# Tuning a minibinder against a tail assembly chaperone

The target is a tail assembly chaperone, or possibly one domain of it.

Target sequence: MTLAPARPGLRRFGDLPRREQLAVRIRNTAERRDRARSGYIRLPHHTPLGDKGWTYAPDRAANRIANYEERLGTLLSELADDILDRLEEEPPAPSADELEDAHWAALTAERDALAAKLAAVEQLAEAWELQRDRYRLTGSYSAAGVLVRITTQLREAIA

Starting minibinder: SNRGAHNRFKITFQAEGPDGPIRLNFDIDPNAPAAERDRLLIEALRQTMDAIRRTSSARIKRALDKVLFAVLSALLDGDFDADINIRIVV

In silico complex, binder last:
């Protein structure tokens, strides 16, 4: 690209992405081939009535079909190559070893989180046992009895 | 699962002609990952081009062009609305 782009809303062919340039060339080549199969070609001169520049010339058209077919094949091969090259730019999928390592890391993290939760529950049981002792010292024996039952059940559940 | 007239890319082509049978069958999920989808479309393109080159029948070539341009519409425009079933005996 040597110069700034053209006005907004008007794009030059050379400024289009390669995929769009290939699409235009493929469609144009296919149209010319299809017209040549029917005996029509484009000539530099138009009829006086200004038709779209297609002229019936079956002998000339027949001579052009092979060239259009060869050019179309080349353009389609370039399109396939362009798409495959872009696919190679994508990051590779994780290997089986990488997936296994991630799996074990996730299991280890889950185990550590559960261990931390159990440690927090043990700290809570210790806090309740301290409160039980306070209730006993102040003569609140019914409240202390409830805390004994609850902490005993908790410690048995986590053993 | 959708059952209406949704994007569907399915092509069945069968032709019997002077150069032998031509059979193409493409069934590509538009919702597949883009890399897988594009690889399948490129293979479909290659098979269709090879089929066009194998036949001398102008009628079969014109029918194969419909297949070719359905594959190209998916590759170039992302248009996966193709349900083509063609059977030709020449």
């Amino acid at each position: 690209m040597t110069l700034a782009p053209a006005r907004p809303g008007l794009r030059r062919f050379g400024d289009l992405p390669r995929r769009e340039q290939l699409a235009v060339r493929i469609r144009n080549t296919a149209e010319r081939r299809d017209r040549a199969r029917s005996g029509y070609i484009r000539l530099p001169h138009h009829t006086p009535l200004g038709d779209k520049g297609w002229t019936y010339a079956p002998d000339r058209a027949a001579n052009r079909i092979a060239n259009y077919e060869e050019r179309l094949g080349t353009l389609l091969s370039e399109l396939a190559d362009d798409i495959l090259d872009r696919l190679e730019e994508e990051p590779p999928a994780p290997s089986a070893d990488e997936l296994e390592d991630a799996h074990w890391a996730a299991l280890t993290a889950e185990r550590d989180a559960l261990a931390a939760k159990l440690a927090a529950v043990e700290q809570l049981a210790e806090a309740w046992e301290l409160q039980r002792d306070r209730y006993r010292l102040t003569g609140s024996y019914s409240a202390a009895g409830v805390l004994v039952r609850i902490t005993t059940q908790l410690r048995e559940a986590i053993a | 699962s959708n059952r209406g007239a949704h994007n569907r890319f399915k092509i069945t082509f069968q032709a019997e002609g002077p150069d032998g049978p031509i059979r193409l069958n493409f069934d590509i999920d538009p919702n597949a990952p883009a890399a897988e989808r594009d690889r399948l479309l490129i293979e479909a393109l290659r098979q269709t081009m090879d089929a066009i080159r194998r036949t001398s029948s102008a009628r079969i070539k014109r029918a194969l062009d419909k297949v070719l341009f359905a594959v190209l519409s998916a590759l170039l425009d992302g248009d996966f609305d193709a349900d083509i079933n063609i059977r030709i005996v020449v």

Every structure here is computed, and every change in binding is a prediction rather than a measurement.

## Charged side chains on helices 2 and 3

The first mutant carries K61->R on the binder's helix 3, and its predicted affinity is about the same as that of the starting design, our first template. The lysine only grazes the target's R37, and the arginine only grazes the target's E69. The swap keeps the positive charge and trades one marginal contact for another, so the template stays.

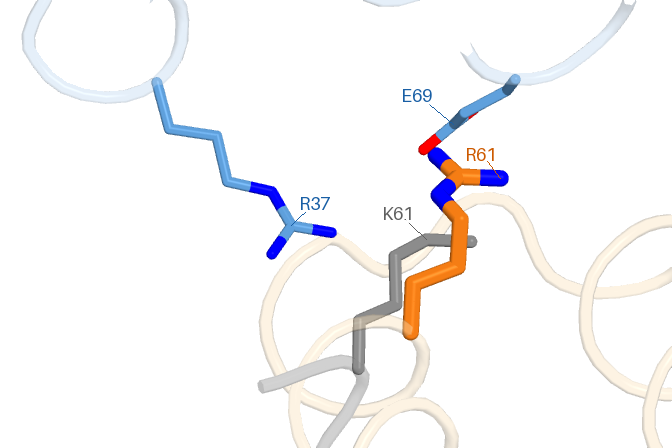
K61->R beside the target's R37 and E69, with the old side chain in gray, the new one in orange and target residues in blue. The close-ups each come from a single predicted structure, whose polar contacts are dashed; the description keeps to bonds found in a majority of the models.

Pairing R46->N on helix 2 with D65->S on helix 3 is predicted to impair binding severely. In the template, R46 has just a glancing contact with the target's L84, while D65 forms salt bridges with the target's R33 and R37, despite sitting near the like-charged D34. The mutant has no reliable modelled placement. Losing those salt bridges is a plausible cause, though the two swaps cannot be separated.

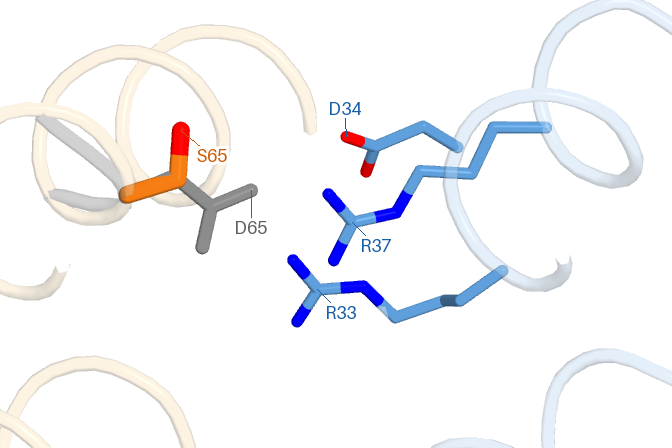
D65->S, overlaid on the template's pose, with the target's R33, D34 and R37.

R46->F on its own is expected to give a weaker binder. An aromatic ring might seem a good partner for the target's L84, which the arginine brushes, but the mutant's position on the target becomes uncertain. That faint original contact does little to explain the loss.

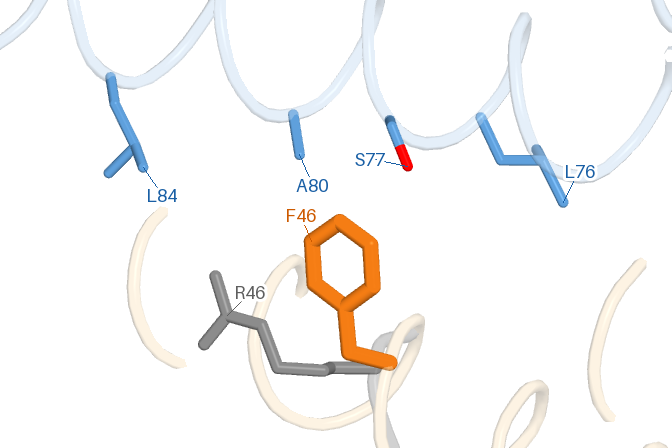
R46->F, overlaid on the template's pose, near the target's L76, S77, A80 and L84.

## The leucines in the middle of the interface

With the binder's L76->S, on helix 3, predicted affinity is lower. The leucine nestles against the target's R19, A23 and L79, where it can cover both nonpolar side chains and the hydrocarbon stem of the arginine. Serine is short and polar and probably leaves that surface uncovered, although this mutant docks too uncertainly to show it.

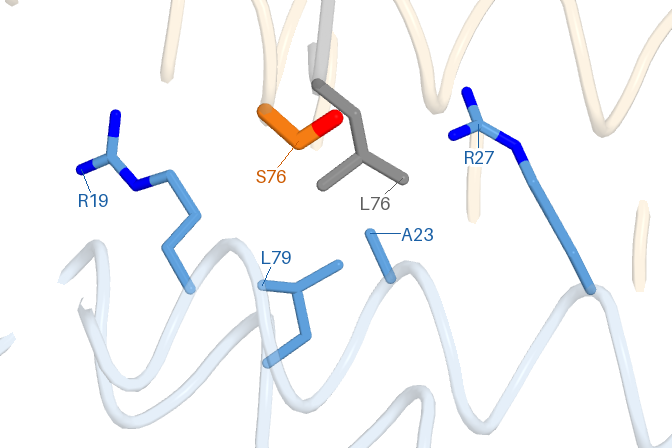
The binder's L76->S among the target's R19, A23, R27 and L79.

Next come A35->E on helix 2 and L75->F on helix 3, together a large predicted loss. The binder's A35 lies at the fringe of the target's L87 and E90, and its L75 rests on the target's I83. No dependable pose emerges for the mutant. The glutamate could be repelled by E90, the ring could be too bulky beside I83, or both.

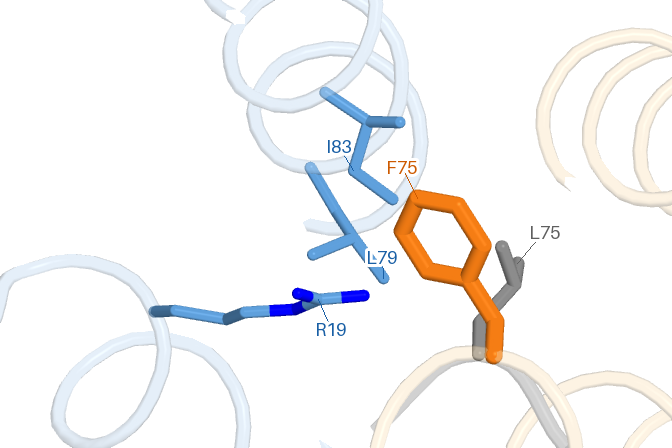
L75->F, overlaid on the template's pose, with the target's R19, L79 and I83.

The combination of L45->R on helix 2 and L75->E is computed to be strongly unfavorable. The binder's L45 skims the target's L76, and L75, as before, leans on the target's I83. Both swaps put a charge where a leucine faced nonpolar surface. Shielding a charge from water is costly, which may be why the mutant finds no convincing fit.

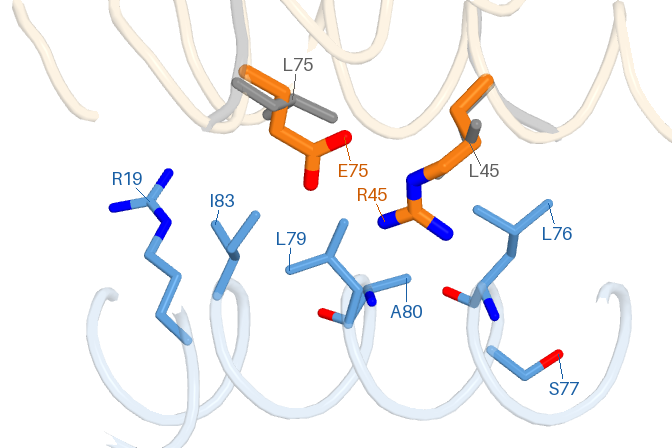
L45->R and L75->E, overlaid on the template's pose, near the target's L76, L79, A80 and I83.

Enlarging two helix 3 residues with L68->W and L72->Y is predicted to impair binding. Both binder leucines press against the target's L76. Large, flat rings may be hard to fit around that same side chain, but the mutant's placement is unresolved, and neither swap can be blamed individually.

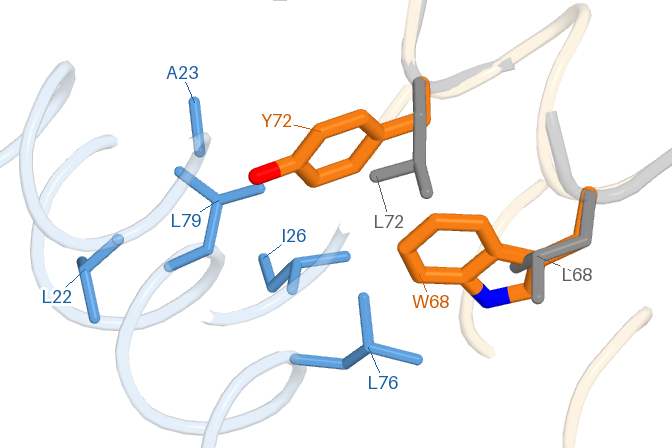
L68->W and L72->Y, overlaid on the template's pose, near the target's A23, I26, L76 and L79.

Going smaller with L68->A, predicted affinity is much lower, and the binder no longer docks with any certainty. Alanine probably cannot reach the target's L76 as leucine does, and the missing bulk may also loosen the binder's own helix packing. Taken with the previous mutant, this suggests that leucine is a good size for position 68.

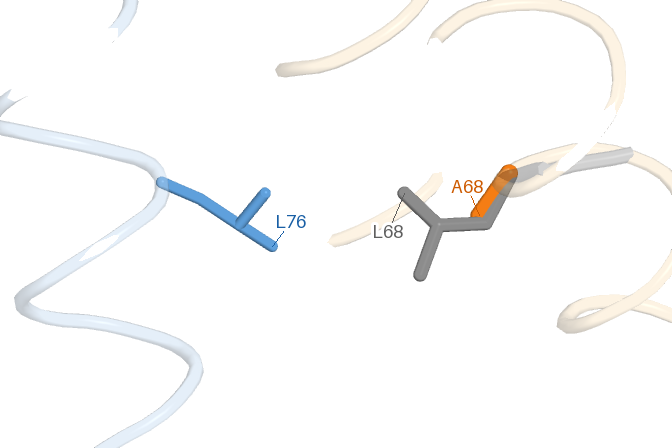
L68->A, overlaid on the template's pose, facing the target's L76.

## Around the rim

A mutant with R39->Q on helix 2 and D77->Q on helix 3 is expected to be a far weaker binder. In the template, R39 lies against the target's L87, and D77 makes a salt bridge with the target's R27. Glutamine is shorter than arginine and lacks aspartate's charge, so both contacts could suffer. Without a trustworthy pose, their shares of the loss are unknown.

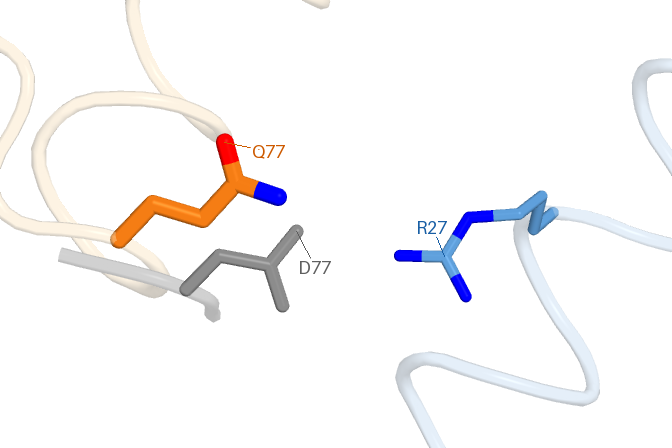
D77->Q next to the target's R27.

F69->E with D77->N, both on helix 3, leaves predicted affinity roughly unchanged, yet the contacts are quite different. The binder's F69 sat on the target's A30, and D77 paired with its R27. Now the new glutamate touches the target's M1 and T2 and hydrogen-bonds to the T2 backbone, the asparagine meets the target's A4, and the binder's L68 picks up M1.

This looks like a different arrangement involving the target's N-terminus, so it is weak evidence that the original contacts are dispensable. Neither swap is kept.

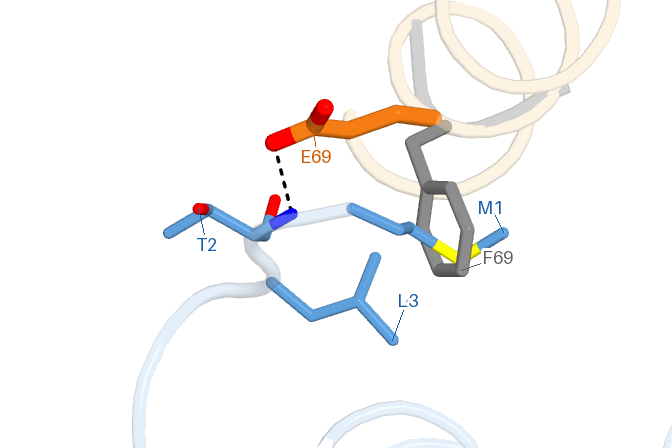
F69->E with the target's M1, T2 and L3, the old binder superimposed on the new pose.

Two isoleucines, from A35->I and K61->I, bring a large predicted loss. The binder's A35 only just reaches the target's L87 and E90, and its K61 only just reaches the target's R37. Such light contacts do not account for the result, and the mutant has no clear pose to inspect. Isoleucine branches close to the backbone and might strain either helix.

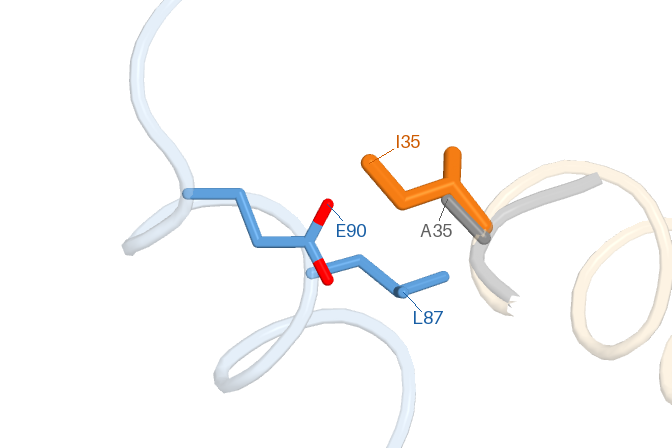
A35->I, overlaid on the template's pose, near the target's L87 and E90.

## Helix 2 and its neighbors on helix 3

Shortening the binder's side chain with L45->V is computed to be unfavorable. The leucine is only in light contact with the target's L76, and with valine the docking becomes uncertain. Perhaps this template cannot spare even a little nonpolar contact here. It is still the starting design, as no swap has been carried forward.

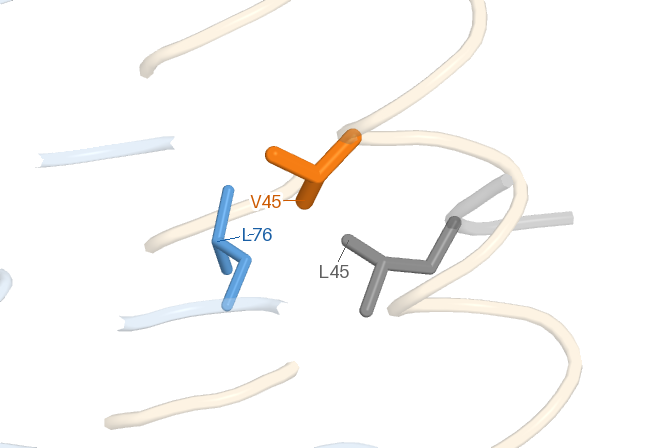
L45->V beside the target's L76.

I42->V on helix 2, together with A58->L on helix 3, is predicted to improve binding greatly. Valine keeps the isoleucine's contacts with the target's A80, I83 and L84 while taking up less room. The binder's A58 had no lasting contact, whereas leucine reaches the target's R37, probably along its hydrocarbon stem.

The added contact is an appealing explanation, but the smaller valine could also let helix 2 settle more closely, and neither swap is tested alone. Both go into the new template.

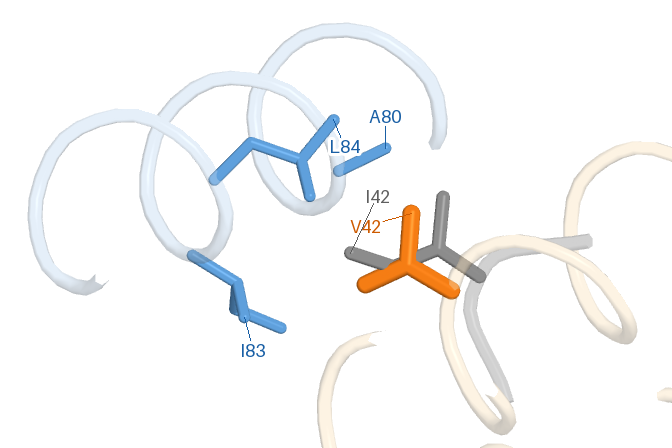
I42->V against the target's A80, I83 and L84.

On this template, D65->W plus the binder's L76->D is computed to be highly unfavorable, and the mutant lacks a credible pose. Tryptophan cannot replace the salt bridges from D65 to the target's R33 and R37. Aspartate at 76 might in principle pair with the target's R19, but it also brings a charge to the nonpolar A23 and L79. As with serine, a small polar group seems a poor substitute for that leucine.

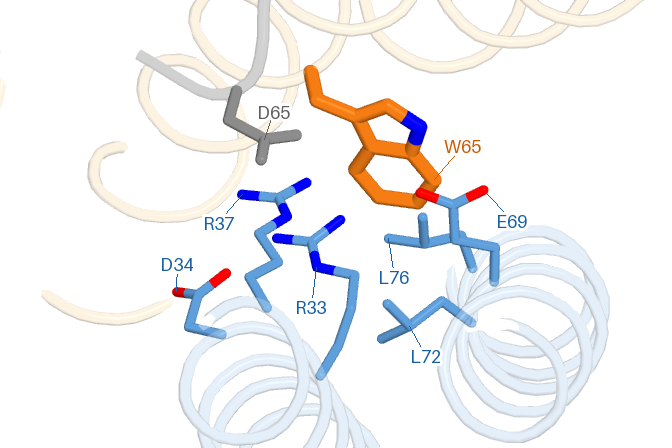
D65->W with the target's R33, D34, R37 and E69.

R46->F, now tried with V42 and L58 in place, again gives lower predicted affinity. This time the contacts offer a reason: in the current template, the binder's R46 forms a salt bridge with the target's D81. Phenylalanine gives that up and rests on the target's A80, apparently an inadequate exchange. Both backgrounds favor the arginine, though only this one shows the bridge.

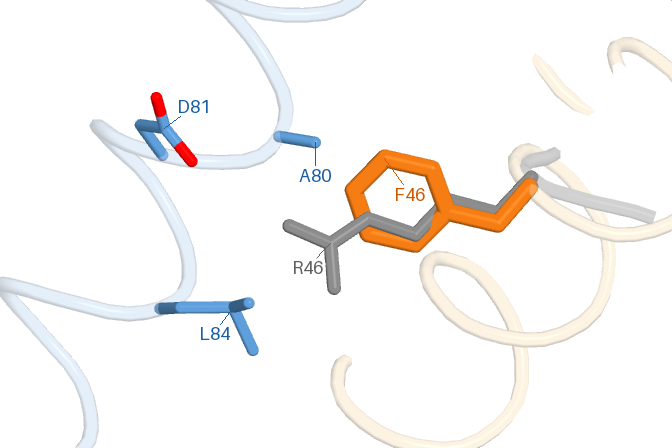
R46->F near the target's A80, D81 and L84.

M49->W, on helix 2, is a predicted gain. Methionine contacts the target's L76, while tryptophan keeps that contact and spreads across the target's E69, L72 and G73. Glycine has no side chain, so G73 probably leaves a shallow hollow that suits a flat ring. The binder's L45 also now sits firmly against the target's L76. The template takes on W49.

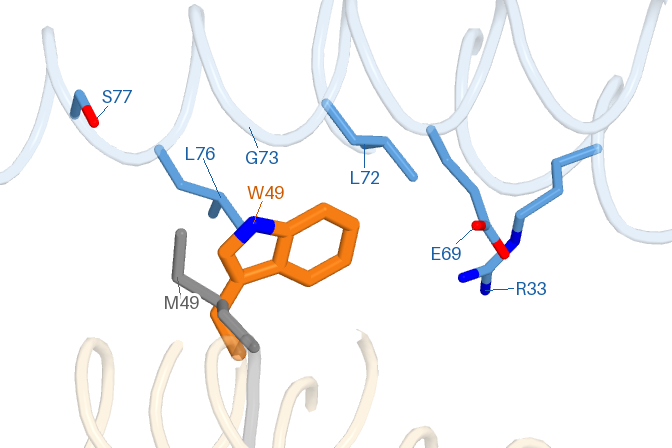
M49->W over the target's E69, L72, G73 and L76.

Repeating L45->V in this setting makes little difference to predicted binding. The binder's leucine is in full contact with the target's L76, and valine only brushes it. The same swap was a predicted loss in the starting design, so the contacts added since may make this one easier to spare. The template keeps its leucine.

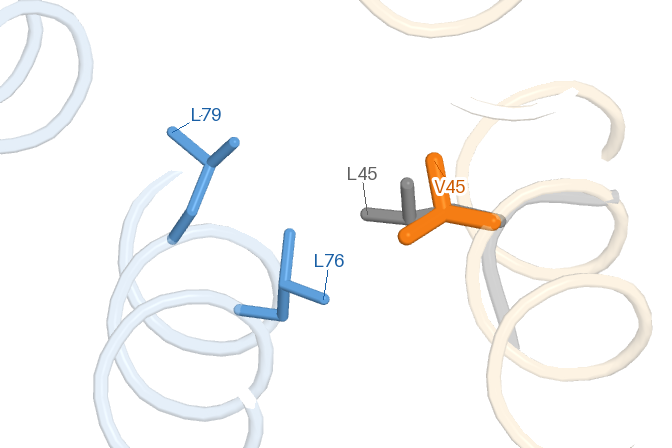
L45->V with the target's L76 and L79.

With the binder swaps V42->F and L72->F, predicted affinity is far lower. V42 fits against the target's A80, I83 and L84, and the binder's L72 against the target's L76. The mutant cannot be placed reliably, so crowding is only an inference, but it would agree with the earlier predicted loss when position 72 held a tyrosine. Neither swap is adopted.

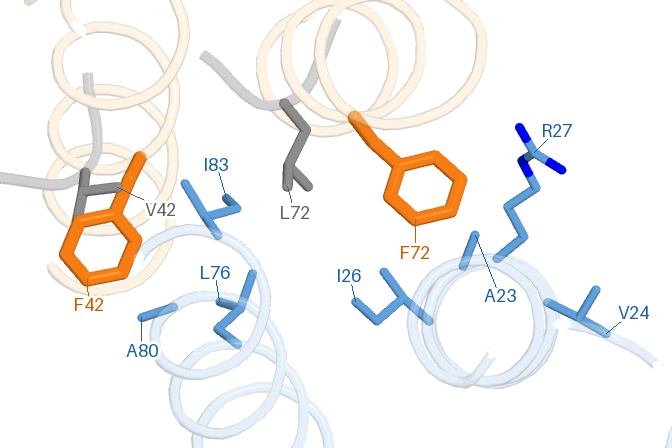
V42->F and L72->F, overlaid on the template's pose, near the target's I26, L76, A80 and I83.

## What this target wants from a binder

The best design overall carries I42->V, M49->W and A58->L. It is expected to be a much stronger binder than the start, and its interface is modelled with confidence.

Final sequence: SNRGAHNRFKITFQAEGPDGPIRLNFDIDPNAPAAERDRLLVEALRQTWDAIRRTSSLRIKRALDKVLFAVLSALLDGDFDADINIRIVV

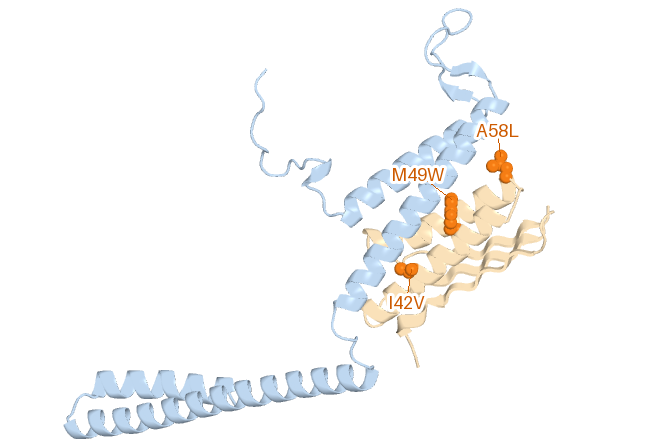
The final complex, with the target in pale blue, the binder in pale orange and the side chains that differ from the start as orange spheres.

The predictions favor a nonpolar center built around the target's L76, met by the binder's L45, W49, L68 and L72. Leucine is preferred to alanine at 68, while 45 tolerates valine in the improved background. Position 49 is where an aromatic ring is rewarded, with tryptophan lying over the target's G73.

Further along, the predictions favor medium-sized aliphatic side chains: the binder's V42 against the target's A80, I83 and L84, its L75 against I83, and its L76 against R19, A23 and L79. At the edges, the binder's R39, L58 and F69 cover the target's L87, R37 and A30, respectively.

Complementary charges surround this center in the model. The binder's R46 pairs with the target's D81, K61 with E69, D65 with R33 and R37, and D77 with R27. Of these, only R46 is supported by single swaps that remove the charge. Some repulsion may remain, since the binder's R62 is near the target's R37 and its D65 is near the target's D34.

The predictions argue against shrinking the binder's L68, making its L76 small and polar, or trading R46 for phenylalanine. They also disfavor charges at 45 and 75, aromatic rings at 42, 68, 72 and 75, and losing the acid at 65, although that evidence comes from paired swaps and is less certain for any one position.